User: A histidine flanked by two glutamates marks one strand of my target, a hotdog fold thioesterase from a Geodermatophilaceae bacterium. How does my nanobody meet this surface?

Target: MIDERLFDHLASDPYAASLGVRLEEIRPGFARATLELEARHTNAQGALHGGVVIALADIVHAAASNSHGTVAVALEVHAELLGTAAVGARLVCEGSELVRTRRTGVYRIEVYAGETHVATCIGRVIRRDAPVLDPT

Starting nanobody: QVKLQESGGGLVQPGESLTLSCAVSVRDAIIYITGWYRQAPGKQREMVASISIRGTAKYLDSVKGRFTVSRDNTKNTVKLQMNSLKPEDTAIYYCNAWILLDNRLNSYWGQGTQVTVSS

Predicted structure:
Amino acid sequence: MIDERLFDHLASDPYAASLGVRLEEIRPGFARATLELEARHTNAQGALHGGVVIALADIVHAAASNSHGTVAVALEVHAELLGTAAVGARLVCEGSELVRTRRTGVYRIEVYAGETHVATCIGRVIRRDAPVLDPT
Amino acid sequence: QVKLQESGGGLVQPGESLTLSCAVSVRDAIIYITGWYRQAPGKQREMVASISIRGTAKYLDSVKGRFTVSRDNTKNTVKLQMNSLKPEDTAIYYCNAWILLDNRLNSYWGQGTQVTVSS
């Protein structure tokens, strides 16, 4: 369990809110989020927008990497888009820590809709010697 | 330069076993995740099994208990032991790896090896 103040800060992502992404769980080196797919998440062909999948992965990457309370800044996120899902489906995205050093972190990120593997991703961060929350 | 080379595919009868092997040819690199994906005609590519740099394995539900992934970090080789093969396991099997090389993180794919389980 991470500190409640840190959870509230990380879960209050304005971009995540704009997409309808909900951070369900944040633990040290781990995050899980969900997204209920709506028509606004589709591309011009009516299919799940690849940009939505990548954004969901990035939001989870940020939460997982900053979950230790020390600032982590995304350096790169790579995604392999494997499958799709229809409006009404629920995407579940989980990010888990593969490596953490003083200066770096690497995160495995997976996106599913039920049994359908929507994306497999990896993210890398640069870590700072600075707290996520202001000391008070 | 990164190269992934699969081997071990073939034609088998239901209930038989195959071992797939993937040699990852790279120097001065970190291999974070290695795995096996498969794609049958008319179906999307799906992850069958993966193993992380920490040794954590993940499996597709339909292959749990039948397939085992293993990794030899000294040889940069990943293997997929496939037991109790069924006709629905028929697919092209692809090796995949997430590799940090020259401070760049990328996904790499092998060319695939056919596994056919007669019906």

Model: That histidine is H78, between E76 and E80. The binder's CDR3 lies along their strand and also reaches target I122 and R124. CDR1 and CDR2 face target L98, V99, V106 and R108, while the framework touches E80, L82 and H117. Numbering is sequential along each chain, with no antibody scheme. All structures and changes in binding here are predictions rather than measurements.

User: What does I53T+W98F do to the binder in round one?

Model: Predicted affinity falls sharply. I53 in CDR2 only grazes target L98 and V99, whereas the binder's W98 in CDR3 rests against target H78, E80, C121 and I122. The variant cannot be placed reliably. Shrinking that central ring is the likelier cause, though the substitutions are not tested apart. The starting design remains the running best.

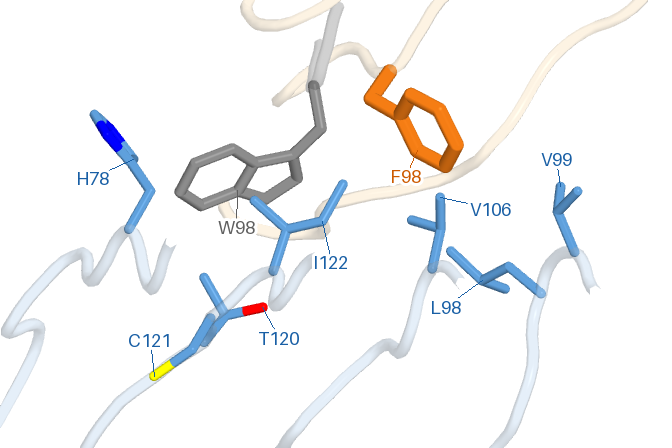
W98F near target H78, C121 and I122, with the old side chain gray, the new one orange and target residues blue. These views use one predicted model apiece and draw its polar contacts as dashes; the description keeps to bonds found in a majority of the models.

User: What about N103D?

Model: It is predicted to strengthen binding and becomes the running best. In CDR3, N103 hydrogen-bonds to target R124 through both backbone and side chain. Aspartate is similar in size but negatively charged, and it forms a salt bridge with that arginine, which plausibly explains the gain in this design.

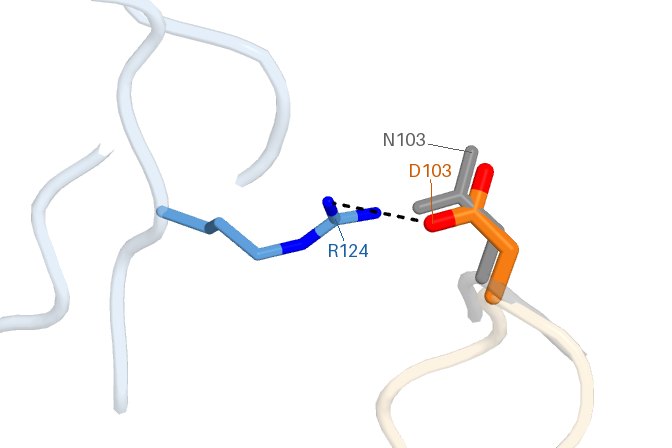
N103D beside target R124.

User: With D103 in place, how does L105P fare?

Model: It scores far below the running best. L105 in CDR3 leans on target I122 and makes a backbone hydrogen bond to H78, while the variant has no dependable pose. Proline lacks an amide hydrogen and restricts the backbone, so it may disrupt pairing with the target strand.

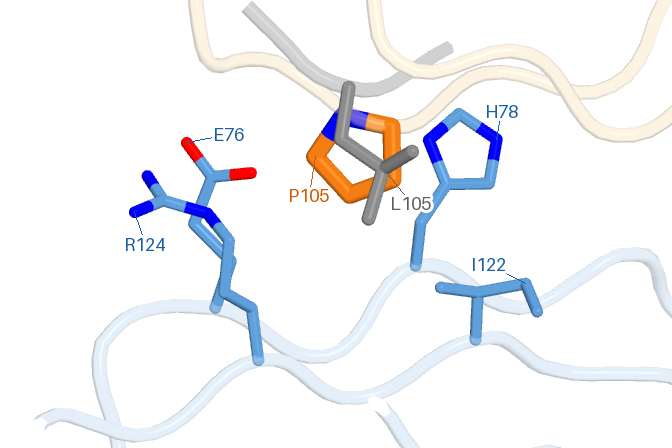
L105P with target E76, H78, I122 and R124.

User: And I33D?

Model: This is predicted to weaken binding greatly. I33 in CDR1 sits against target L98 and R108, and no trustworthy arrangement emerges with aspartate. Despite the nearby arginine, the cost of putting a charge in a partly hydrophobic contact probably dominates.

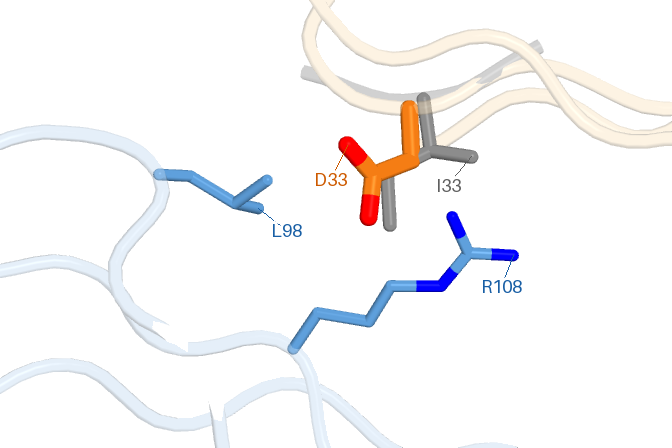
I33D laid onto the earlier pose, near target L98 and R108.

User: What happens with S107D?

Model: Predicted affinity falls steeply. S107 in CDR3 touches target E80 and hydrogen-bonds to it. The variant's placement is uncertain, but aspartate would bring one negative charge up to another, making repulsion a reasonable explanation.

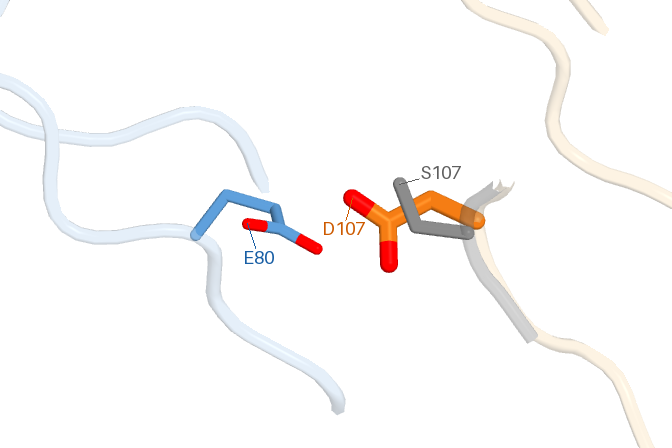
S107D overlaid on the earlier pose beside target E80.

User: How does S52Q+L105K compare?

Model: It is far inferior by the score. S52 in CDR2 merely brushes target L98, while L105 holds its contacts with target H78 and I122. The pair yields no reliable complex. Lysine may be poorly suited to the nonpolar I122, although the longer glutamine could also interfere.

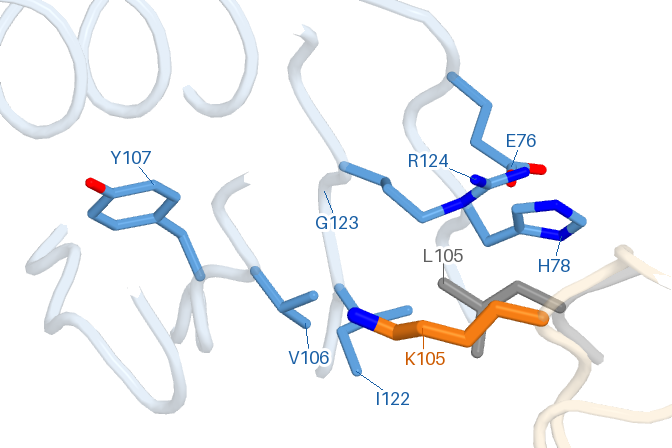
L105K laid onto the earlier pose, among target E76, H78, I122 and R124.

User: What does Y32R do?

Model: It is predicted to destabilize the complex severely. Y32 in CDR1 covers target V99, V106 and I122, all hydrophobic. With arginine the binding geometry is unresolved, and a flexible, charged side chain is probably a poor replacement for the ring. The running best still carries only N103D.

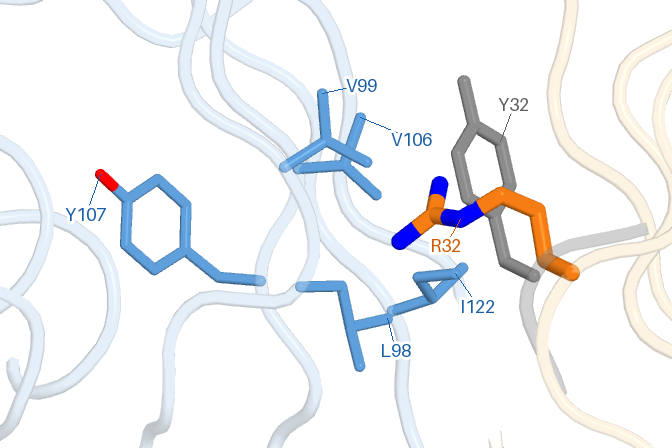
Y32R overlaid on the earlier pose, near target V99, V106 and I122.

User: What comes of a round with R54K+L105I?

Model: Predicted affinity rises, and both substitutions join the running best. In CDR2, K54 touches target L98 just as arginine does. I105 keeps the backbone bond to target H78 and the contact with I122, adds a backbone bond to E76, and nestles against E76 and R124. Elsewhere, binder L100 reaches R124 and binder Y32 leaves I122. Isoleucine's branching favors an extended backbone, which may improve strand pairing, but its effect cannot be separated from that of R54K.

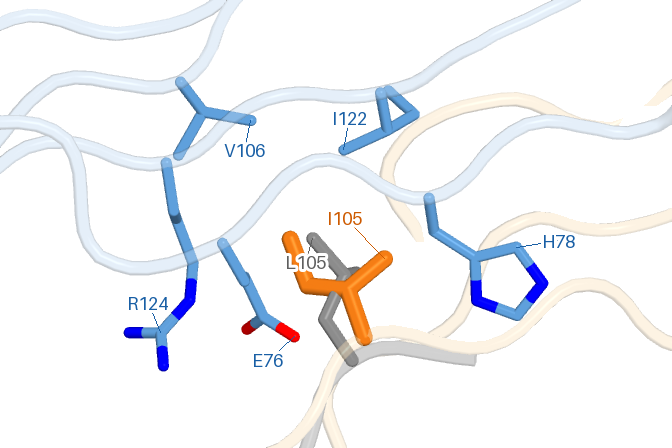
L105I with target E76, H78, I122 and R124.

User: How about I33L+S50G?

Model: The pair scores below the running best. At this stage I33 contacts target L98, R108 and I122, whereas leucine keeps only R108. Glycine removes the hydrogen bond from S50 in CDR2 to R108 and makes no lasting contact itself. Binder K54 also loses target L98. A new hydrogen bond from framework Y37 to target T120 apparently fails to offset these losses.

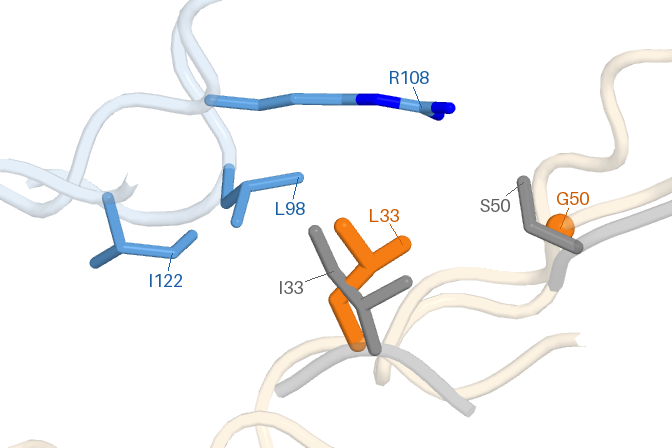
I33L+S50G near target L98, R108 and I122.

User: And I53F+K58P?

Model: Together they are predicted to weaken binding substantially. F53 turns a glancing contact with target L98 and V99 into fuller packing, though binder K54 loses L98. K58 in CDR2 lies against target R108 despite their like charges, and proline hardly reaches it. Lost packing or a strained backbone could be responsible, as could the bulkier phenylalanine.

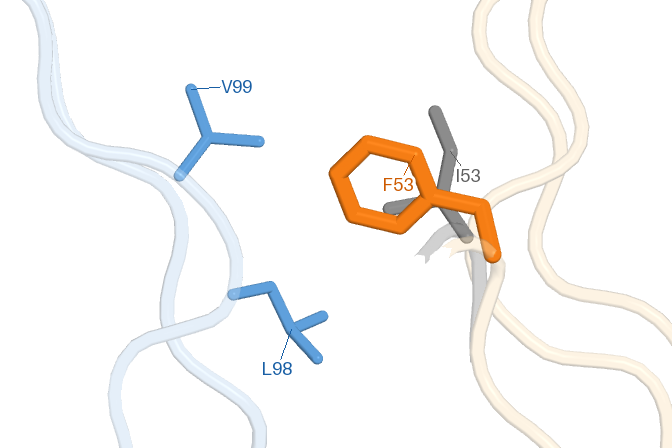
I53F beside target L98 and V99.

User: What is the result for S52A+S107A?

Model: It is superior by the score and becomes the running best. A52 skims target L98 much as serine does. A107 stays against target E80 but gives up the hydrogen bond, and binder K54 loses its contact with L98. These contacts do not explain the gain, although they suggest that the serine's bond to E80 is dispensable.

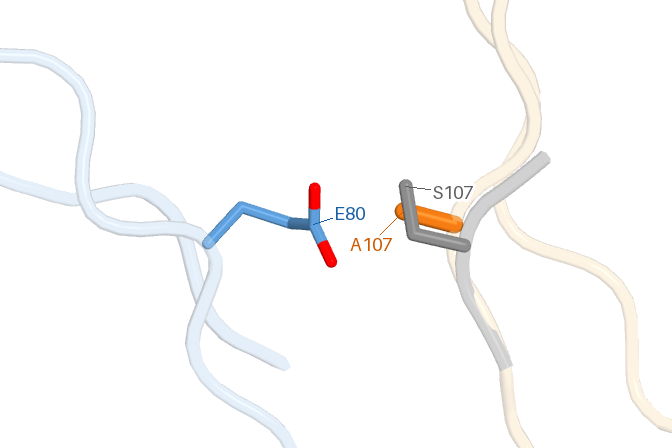
S107A next to target E80.

User: What if D103N restores the asparagine?

Model: Predicted affinity is essentially unchanged, so the running best keeps D103. The salt bridge to target R124 becomes a hydrogen bond, the backbone bond to R124 persists, and binder Y37 gains a hydrogen bond to target T120. The charge seems to matter less here than in round two, so its value may depend on the surrounding sequence.

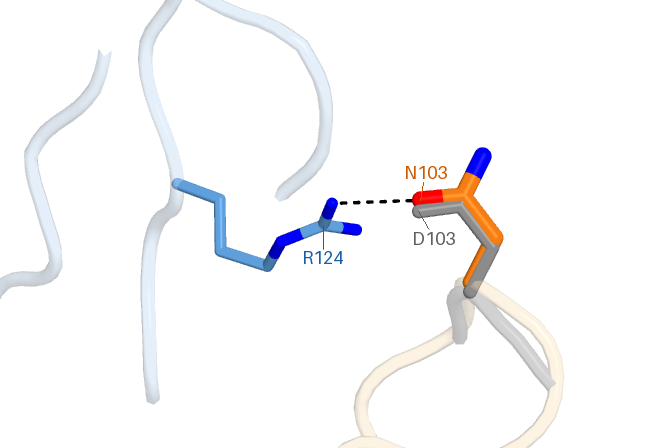
D103N beside target R124.

User: How does I105Y do?

Model: It scores far below the running best. Tyrosine retains the backbone bond to target H78, still touches I122 and R124, and reaches target V106, but it loses both the packing and the backbone bond at E76. Target R124 also loses its contact with binder L100 and its backbone bond with D103. The large ring probably pushes CDR3 out of its close fit.

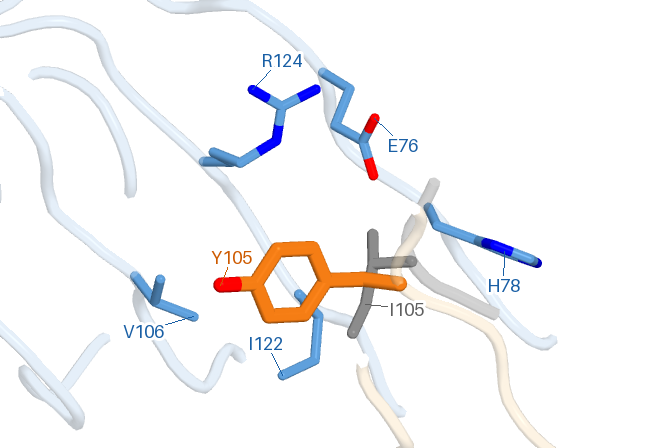
I105Y among target E76, H78, V106, I122 and R124.

User: What about K58P+N106V?

Model: Predicted affinity falls a long way. Proline again leaves little contact with target R108. In CDR3, valine keeps N106's packing against target H78 but cannot make its side-chain hydrogen bond. Binder L100 also parts from target R124, and I105 stops resting against E76. Both rounds containing K58P fare badly, which casts suspicion on the proline without isolating it.

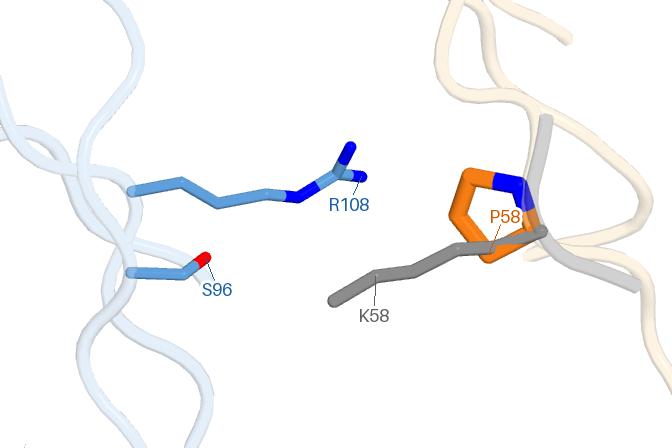
K58P near target S96 and R108.

User: And Y32V?

Model: It is predicted to destabilize the complex markedly. Valine touches target V99 and V106 as tyrosine does, and adds L98, but the nanobody shifts. Binder I30 and L100 now meet target V99 and T104 respectively, and K58 forms a salt bridge with target E110. In exchange, binder Y37 loses target H117, S50 loses its bond to R108, and W98 loses E80. Hydrophobicity alone seems insufficient here, and the ring's size may help set the binder's orientation.

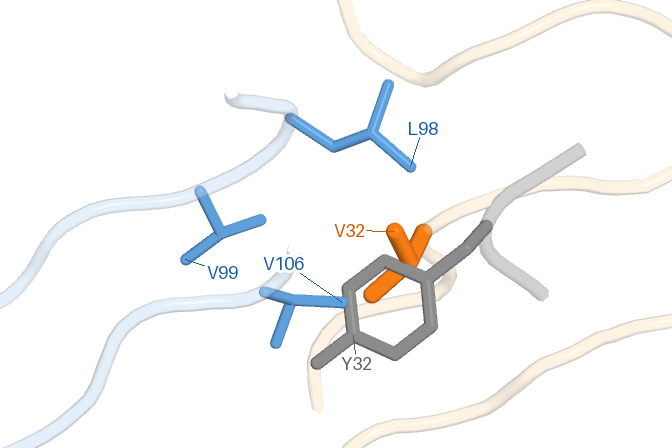
Y32V with target L98, V99 and V106.

User: What does I33W+R104Y give?

Model: The variant is greatly inferior by the score. I33 fits against target L98 and R108, while R104 in CDR3 has only a faint contact with target E76 and R124. No convincing pose is found after the change. Tryptophan may be too bulky for its place, but a contribution from R104Y cannot be excluded.

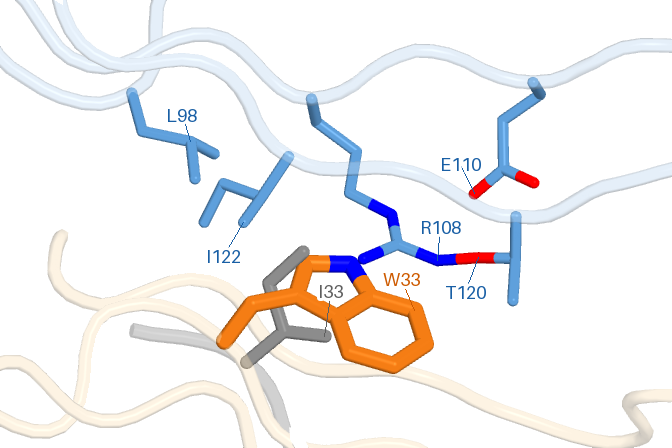
I33W near target L98, R108 and I122.

User: How does I105L+A107Y fare?

Model: It is predicted to weaken binding by a wide margin. Leucine keeps the backbone bond to target H78 and the packing against E76 and I122, but loses the backbone bond to E76 and the contact with R124. Y107 touches target T120 as well as E80. Binder Y37 and W98 gain hydrogen bonds to target H117 and T120 respectively, yet L100 leaves R124, D103 loses its backbone bond there, and framework W109 loses its bond to E80. CDR3 appears less well seated, and either substitution could contribute.

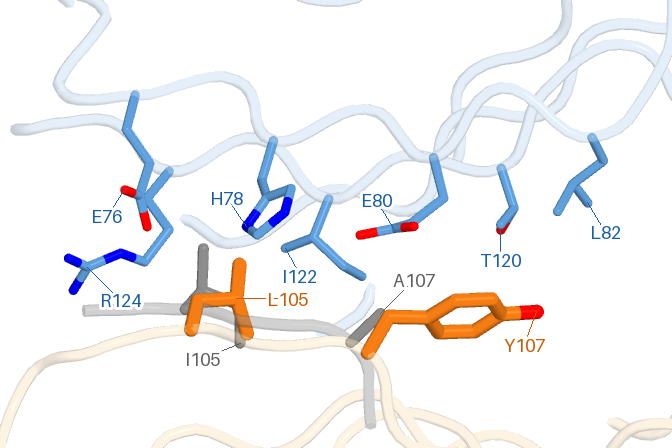
I105L+A107Y with target E76, H78, E80, T120, I122 and R124.

User: Which design is best overall?

Model: The one carrying S52A+R54K+N103D+L105I+S107A. It scores far above the starting nanobody, and its interface is predicted with confidence.

Final nanobody: QVKLQESGGGLVQPGESLTLSCAVSVRDAIIYITGWYRQAPGKQREMVASIAIKGTAKYLDSVKGRFTVSRDNTKNTVKLQMNSLKPEDTAIYYCNAWILLDDRINAYWGQGTQVTVSS

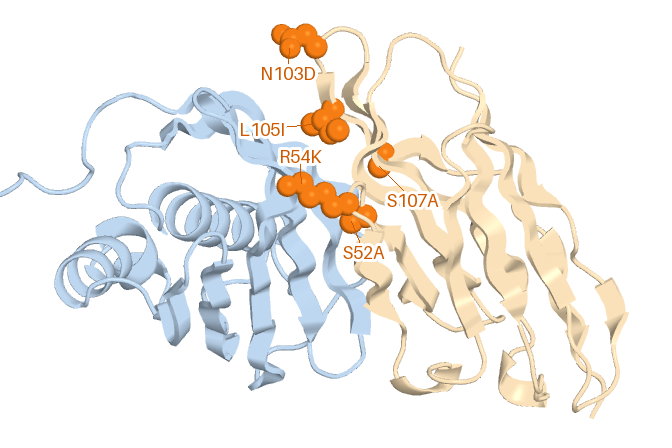
The whole final complex, with the target pale blue, the binder pale orange and side chains that differ from the start as orange spheres.

User: So what does this target want from a binder?

Model: The predictions favor a CDR3 that lies closely along the target strand. Isoleucine suits binder position 105, with backbone bonds to target E76 and H78 and its side chain against I122. Around it, the favored design has a broad tryptophan at 98, an asparagine at 106 bonding to H78, and a small, neutral residue at 107 facing E80. Target R124 is met by binder L100 and by aspartate or asparagine at 103.

Across the site, the predictions favor tyrosine at binder position 32 over target V99 and V106, and isoleucine at 33 against L98 and R108, with binder S50 and K58 also engaging that arginine. Framework Y37, Q44 and W109 extend the interface toward the target's L82 to T84 loop.

They argue against aspartate at 33 or 107, arginine or valine at 32, and proline or tyrosine at 105. Paired substitutions give less certain warnings against a smaller ring at 98, proline at 58, and bulky aromatics at 33 or 107. New contacts are a poor trade in these predictions when they cost CDR3 its backbone bonds to the target.